# Side-chain replacements in a minibinder for a LysR family regulator

The target is a LysR family transcriptional regulator from a Bacillota bacterium, possibly a single domain of it.

Target sequence: MSLNLQEKNGCRLKMSQIEAFCTVIQTGSISEAARLCHITQPAVSMQVRDLEQYCQQRLLKRSNKGVTPTPAGLVVYEYCRKIMHLRQDLHLELKKFKQTP

Starting binder sequence: SLSEEEEEEELLKEPALRMLLSMMKEAREALEKGEFEKYLFNLDEFIRYFNTYYEYFTEEQRKEAIEFAKKIIEEYKKKAQ

The two are predicted to dock like this:
């Protein structure tokens, strides 16, 4: 798998793509991911498709168990998880500076 | 011989287990540090992932994950009040 900042259509890696992809992997379902991410199912599919273009890899497949990762998809998920955890850590650290009147 | 779907599923079992174990470790560590919001985030992630990939795990692995979940939830209840 190769991650690179140059894509044929100029697409860049976005947090919304990472979030949608991680949620699809965690739930096995585009419809459940759409509900959890508060966007439409076509929007989830578009976010994942854009991530696949960025990675130059198919990351998801349809199976009798629903939507499941490809082997490349699980590798990408491992790193995307780390990014999401860092975002969560940042949010938690920033809460330490907030005070309610 | 295995179908293409069965072969691809077999390749996913080891990485799926590695990720489950990482999630278990992360939830445990957050709880031990008293980082309860992080614990709840990690526990939710673990539960969703475990349920989604349940069939990728052996019966022994499933039993260990379930026992882990029981212990860590009980420990959280004690620490929360």
């Amino acid at each position: 798998m190769s991650l690179n900042l140059q894509e044929k259509n100029g697409c860049r890696l976005k947090m919304s793509q990472i979030e949608a992809f991680c949620t699809v992997i965690q739930t096995g379902s585009i419809s459940e991911a759409a509900r959890l991410c508060h966007i439409t199912q076509p929007a989830v599919s578009m976010q994942v498709r854009d991530l696949e273009q960025y990675c130059q890899q198919r990351l998801l497949k349809r199976s009798n168990k629903g939507v499941t990762p490809t082997p490349a998809g699980l590798v990408v998920y491992e790193y995307c998880r780390k990014i999401m955890h860092l975002r969560q850590d940042l949010h938690l650290e920033l809460k330490k500076f907030k005070q309610t009147p | 011989s295995l179908s293409e779907e069965e072969e691809e599923e077999e390749l996913l079992k080891e990485p799926a287990l590695r990720m489950l174990l990482s999630m278990m470790k992360e939830a445990r560590e957050a709880l031990e540090k008293g980082e309860f919001e992080k614990y709840l985030f990690n526990l939710d992630e673990f539960i969703r992932y475990f349920n989604t990939y349940y069939e990728y795990f052996t019966e022994e692995q499933r039993k260990e994950a379930i026992e882990f979940a029981k212990k860590i939830i009980e420990e959280y209840k004690k620490k929360a009040q």

All structures and binding effects described here are computational predictions, and none has been measured experimentally.

## 1. E45R

The E45R mutant is predicted to bind far worse than the starting design, which remains the reference. In the binder's second helix, E45 forms a salt bridge with target R81 and a hydrogen bond with target H85. The mutant cannot be placed reliably on the target, so its contacts are unknown, but an arginine facing R81 probably turns attraction into repulsion.

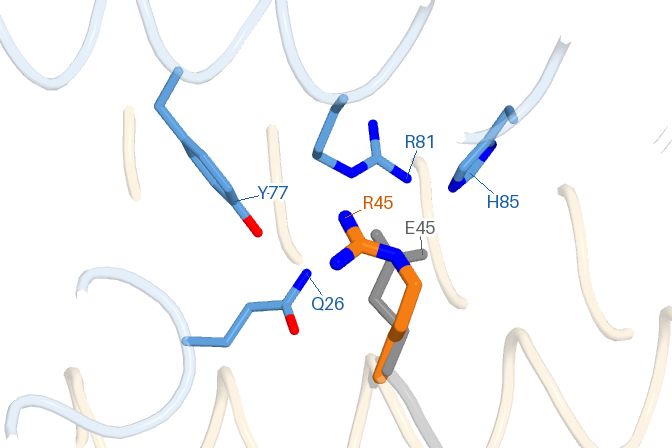
E45R laid onto the reference pose, with the old side chain in gray, the new one in orange and target Q26, Y77, R81 and H85 in blue. Each close-up shows one of several predicted models, with close polar atoms joined by dashes; the discussion ignores those that don't recur across predictions.

## 2. P15L

With P15L, computed binding goes up, and the mutant becomes the reference. Proline in the binder's first helix touches only target L74, whereas leucine spreads across P71, L74 and V75. Elsewhere, binder E45 gains a hydrogen bond to target Q26, and binder L12 loses contact with target P69 and L74. The gain plausibly comes from fuller coverage of a hydrophobic patch, perhaps helped by leucine's greater suitability for a helix.

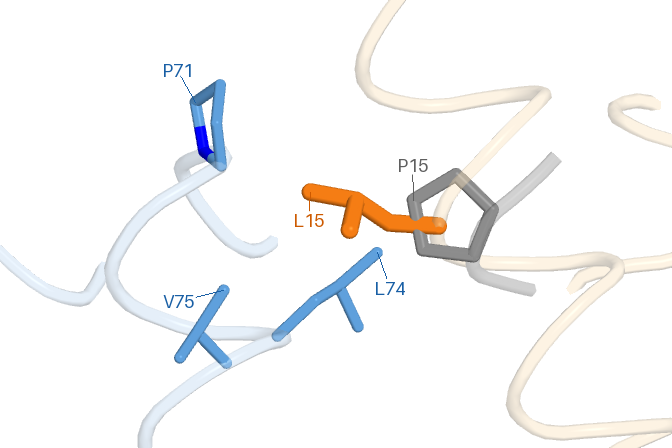
P15L beside target P71, L74 and V75.

## 3. T52Q

T52Q leaves computed binding about the same and is not kept. In the binder's second helix, threonine rests against target Q26 and hydrogen-bonds to its backbone. Glutamine gives up both interactions and lies against target T27, which suggests that the hydrogen bond is dispensable.

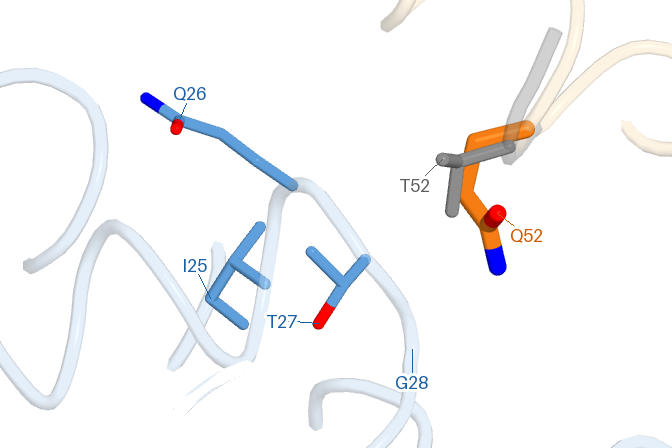
T52Q with target I25, Q26, T27 and G28.

## 4. L15I

The L15I mutant is predicted to bind worse, so leucine stays. Isoleucine still meets target P71 and L74 but misses V75, and the hydrogen bond from binder E45 to target Q26 disappears. The two side chains are equally large and similarly hydrophobic, so shape seems to matter: leucine branches farther from the backbone and, unlike isoleucine or proline, reaches V75.

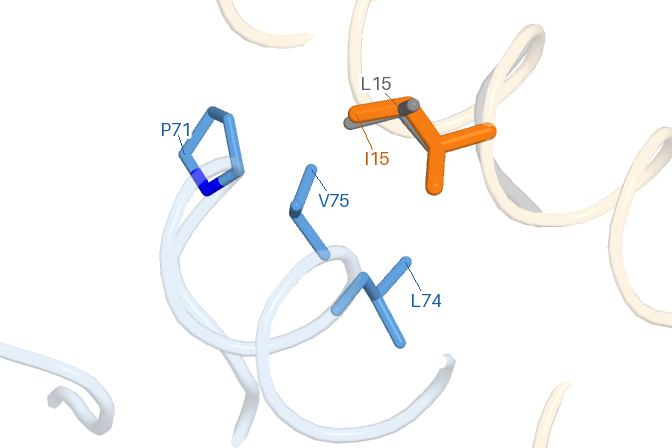
L15I next to target P71, L74 and V75.

## 5. M19Y

Computed binding goes down sharply with M19Y, and the reference is unchanged. From the binder's first helix, methionine lies along target Y77, E78 and R81, of which tyrosine retains only E78. A new hydrogen bond between binder N42 and target H85 does not make up the difference. The broad, rigid ring probably fits poorly in a space that an aliphatic chain can occupy.

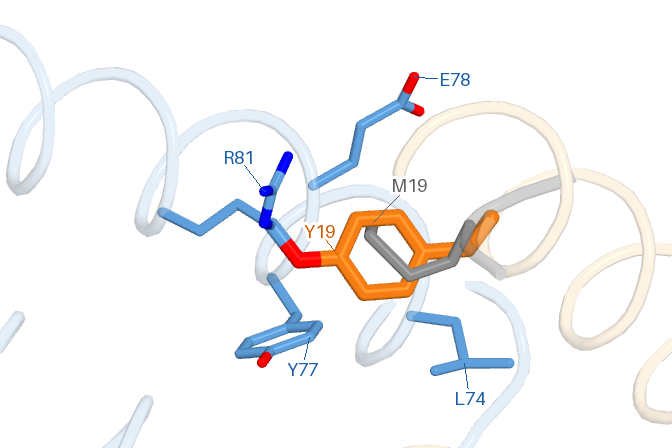
M19Y among target L74, Y77, E78 and R81.

## 6. Y53H

The Y53H mutant is predicted to bind about as well as the reference and is set aside. Like tyrosine, histidine in the binder's second helix hydrogen-bonds to the backbone of target I25 and touches target P69. It loses the nonpolar contact with I25, while binder T52 picks up target T27. A smaller ring appears adequate when it can still supply the hydrogen bond.

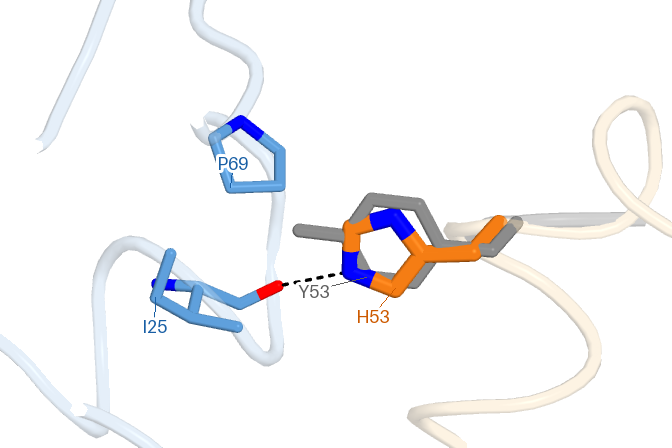
Y53H alongside target I25 and P69.

## 7. Y49F

Y49F is predicted to bind better and is carried forward as the reference. Tyrosine in the binder's second helix sits against target Y77, and phenylalanine keeps that contact while adding target L74. The tyrosine hydroxyl has no evident partner on the target, so removing it may avoid the cost of burying a polar group on a hydrophobic surface.

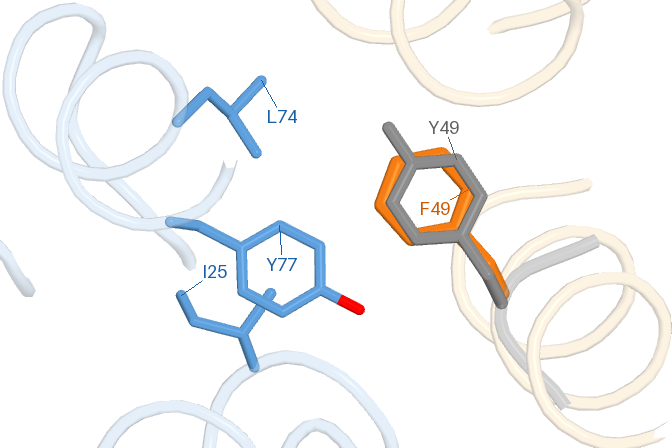
Y49F with target I25, L74 and Y77.

## 8. E26D

Computed binding is essentially unchanged by E26D, which is not adopted. Glutamate and aspartate both form a salt bridge from the binder's first helix to target R81. The mutant also gains hydrogen bonds from binder S22 to target R81 and from binder N42 to target H85, without apparent benefit. The negative charge seems more important here than side-chain length.

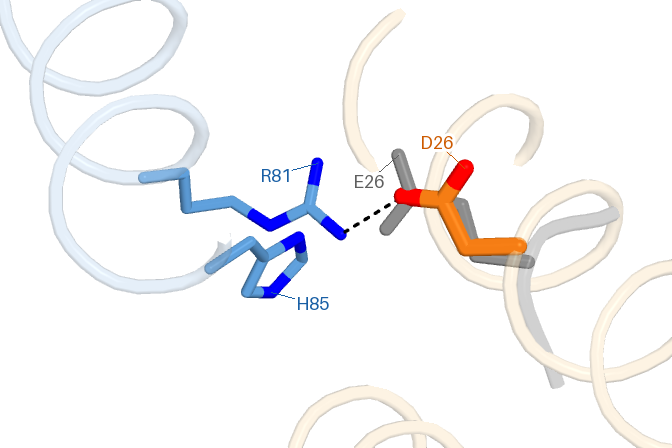
E26D near target R81 and H85.

## 9. M23A

M23A is predicted to bind much worse and is discarded. Methionine extends from the binder's first helix to target Y77 and R81, whereas alanine loses Y77 and only grazes R81. New contacts arise elsewhere: binder E26 and N42 hydrogen-bond to target H85 and R81, respectively, and binder R48 meets target Q26. These apparently cannot compensate for the nonpolar bulk removed from the interface.

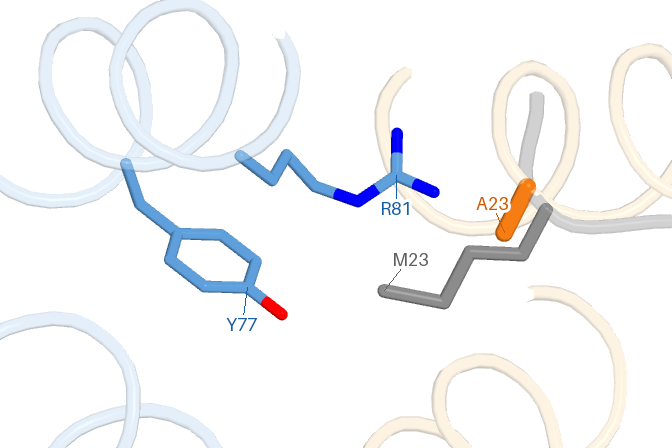
M23A opposite target Y77 and R81.

## 10. R18Y

With R18Y, computed binding goes down steeply, and arginine is retained. R18, in the binder's first helix, forms a salt bridge with target E78. Tyrosine lies against that glutamate and hydrogen-bonds to it, while binder L12 regains target L74. The loss despite these contacts suggests that a neutral donor is a poor substitute for a positive charge facing E78.

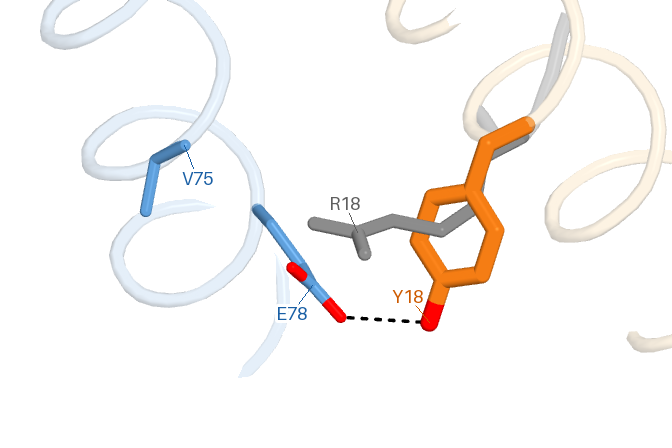
R18Y beside target V75 and E78.

## 11. N42S

The N42S mutant shows no real change in computed binding, so the reference stands. Asparagine in the binder's second helix only brushes target R81 and H85, and the shorter serine only brushes H85. Such a marginal position probably contributes little with either small polar residue.

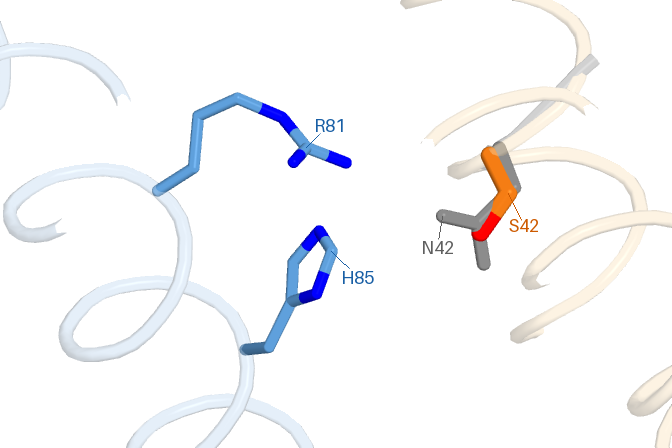
N42S near target R81 and H85.

## 12. Y53L

Y53L is predicted to bind far worse and is dropped. The reference tyrosine contacts target I25 and P69 and hydrogen-bonds to the I25 backbone, but the mutant yields no trustworthy arrangement to compare with it. Since histidine is tolerated, the site may need a hydrogen-bond donor, a flat ring or both. Leucine offers neither.

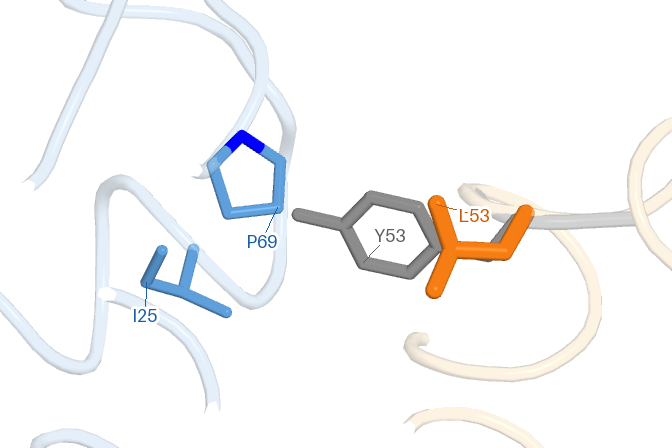
Y53L laid onto the reference pose, with target I25 and P69.

## 13. S22P

Computed binding goes down with S22P, and serine stays. Both residues make only glancing contact with target R81. In the mutant, binder M19 loses target R81 and binder L12 gains target L74, shifts that do not clearly explain the result. Proline lacks a backbone amide hydrogen and may distort the binder's first helix between the interface residues M19 and M23.

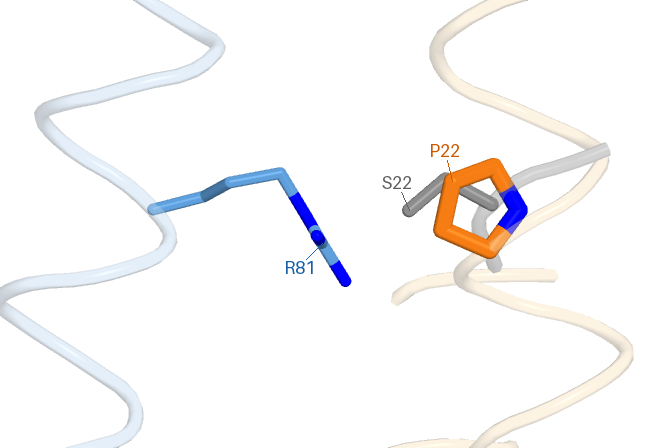
S22P next to target R81.

## 14. M19I

The M19I mutant is predicted to bind better and takes over as the reference. Isoleucine keeps methionine's contacts with target Y77 and E78 but exchanges R81 for L74. Binder L12 also gains target L74, while binder F49 loses it. A compact, branched chain seems to suit this hydrophobic surface. Because isoleucine and tyrosine both give up R81, the earlier loss with tyrosine more likely reflects its bulk or its separation from Y77.

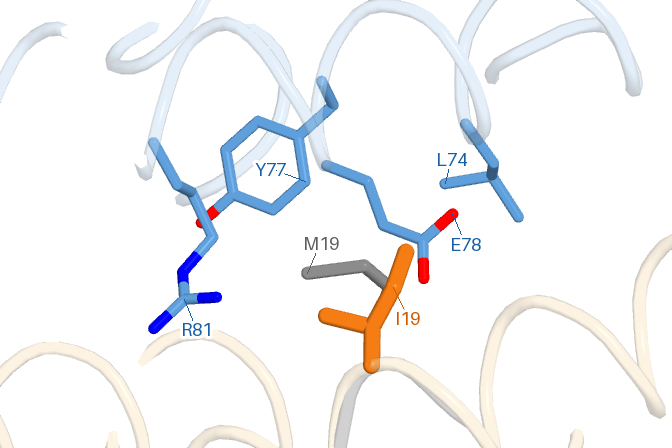
M19I among target L74, Y77, E78 and R81.

## 15. F41W

With F41W, computed binding stays about level, and the replacement is not taken up. Phenylalanine in the binder's second helix rests on target H85, and tryptophan extends that contact to target Q88. There appears to be room for the larger ring, but little to gain from covering this polar neighbor.

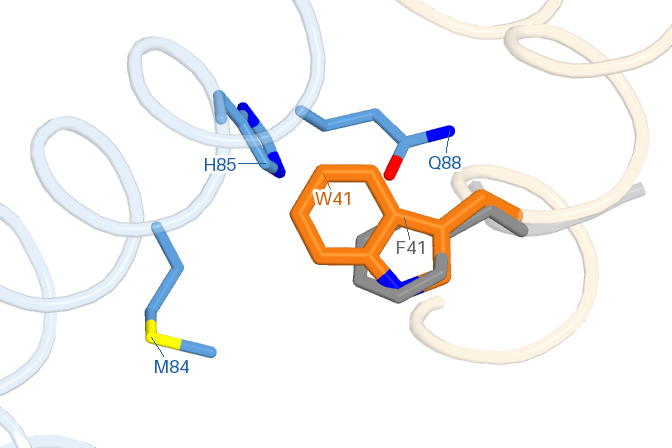
F41W with target M84, H85 and Q88.

## 16. T52V

T52V is predicted to bind about as well as the reference, which therefore keeps threonine. Valine is similar in shape but has no hydroxyl, and it trades the contact and backbone hydrogen bond with target Q26 for contact with T27. Binder K38 also loses its contact with target L92. As with glutamine, the Q26 hydrogen bond appears to be optional.

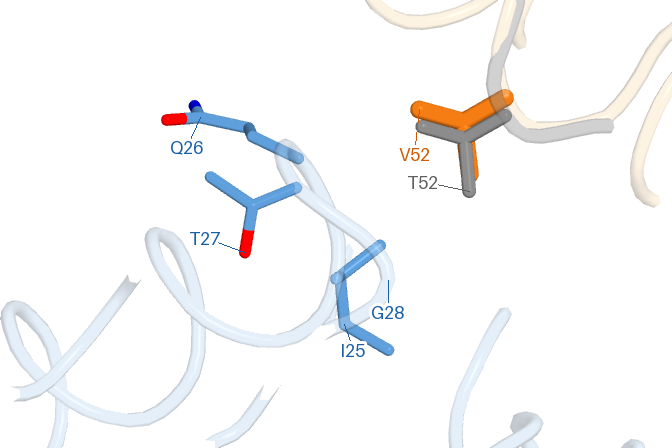
T52V beside target I25, Q26, T27 and G28.

## The final design and what the target favors

The best design is P15L+M19I+Y49F. It is predicted to bind far better than the starting design, and its interface is modelled with confidence.

Final binder sequence: SLSEEEEEEELLKELALRILLSMMKEAREALEKGEFEKYLFNLDEFIRFFNTYYEYFTEEQRKEAIEFAKKIIEEYKKKAQ

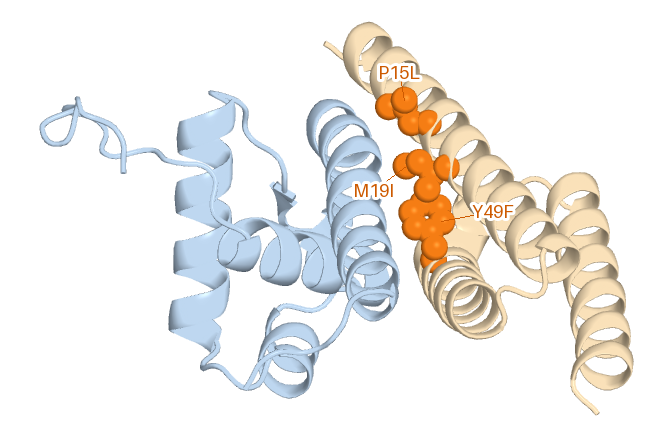
The whole final complex, with the target in pale blue, the binder in pale orange and the side chains that differ from the start as orange spheres.

The predictions favor well-fitted nonpolar side chains along the target surface formed by P71, L74, V75 and Y77. On the binder, this means leucine at 15, isoleucine at 19, phenylalanine at 49 and a substantial side chain such as methionine at 23. Binder L11 and L12 add to this cover but are not varied here.

Around that surface, the predictions favor complementary charges: arginine at binder position 18 facing target E78, and glutamate at 45 facing target R81, joined by either acidic residue at 26. Position 53 appears to want a ring that can donate a hydrogen bond to the target I25 backbone. Positions 41, 42 and 52 tolerate the replacements tried without gaining from them.

The changes to avoid, on these predictions, are a positive charge at 45, loss of the charge at 18, truncation at 23, a bulky ring at 19, leucine at 53, isoleucine or proline at 15, and proline at 22. Extra contacts alone are a poor guide, since what the models favor is a side chain whose shape and charge match the target surface it faces.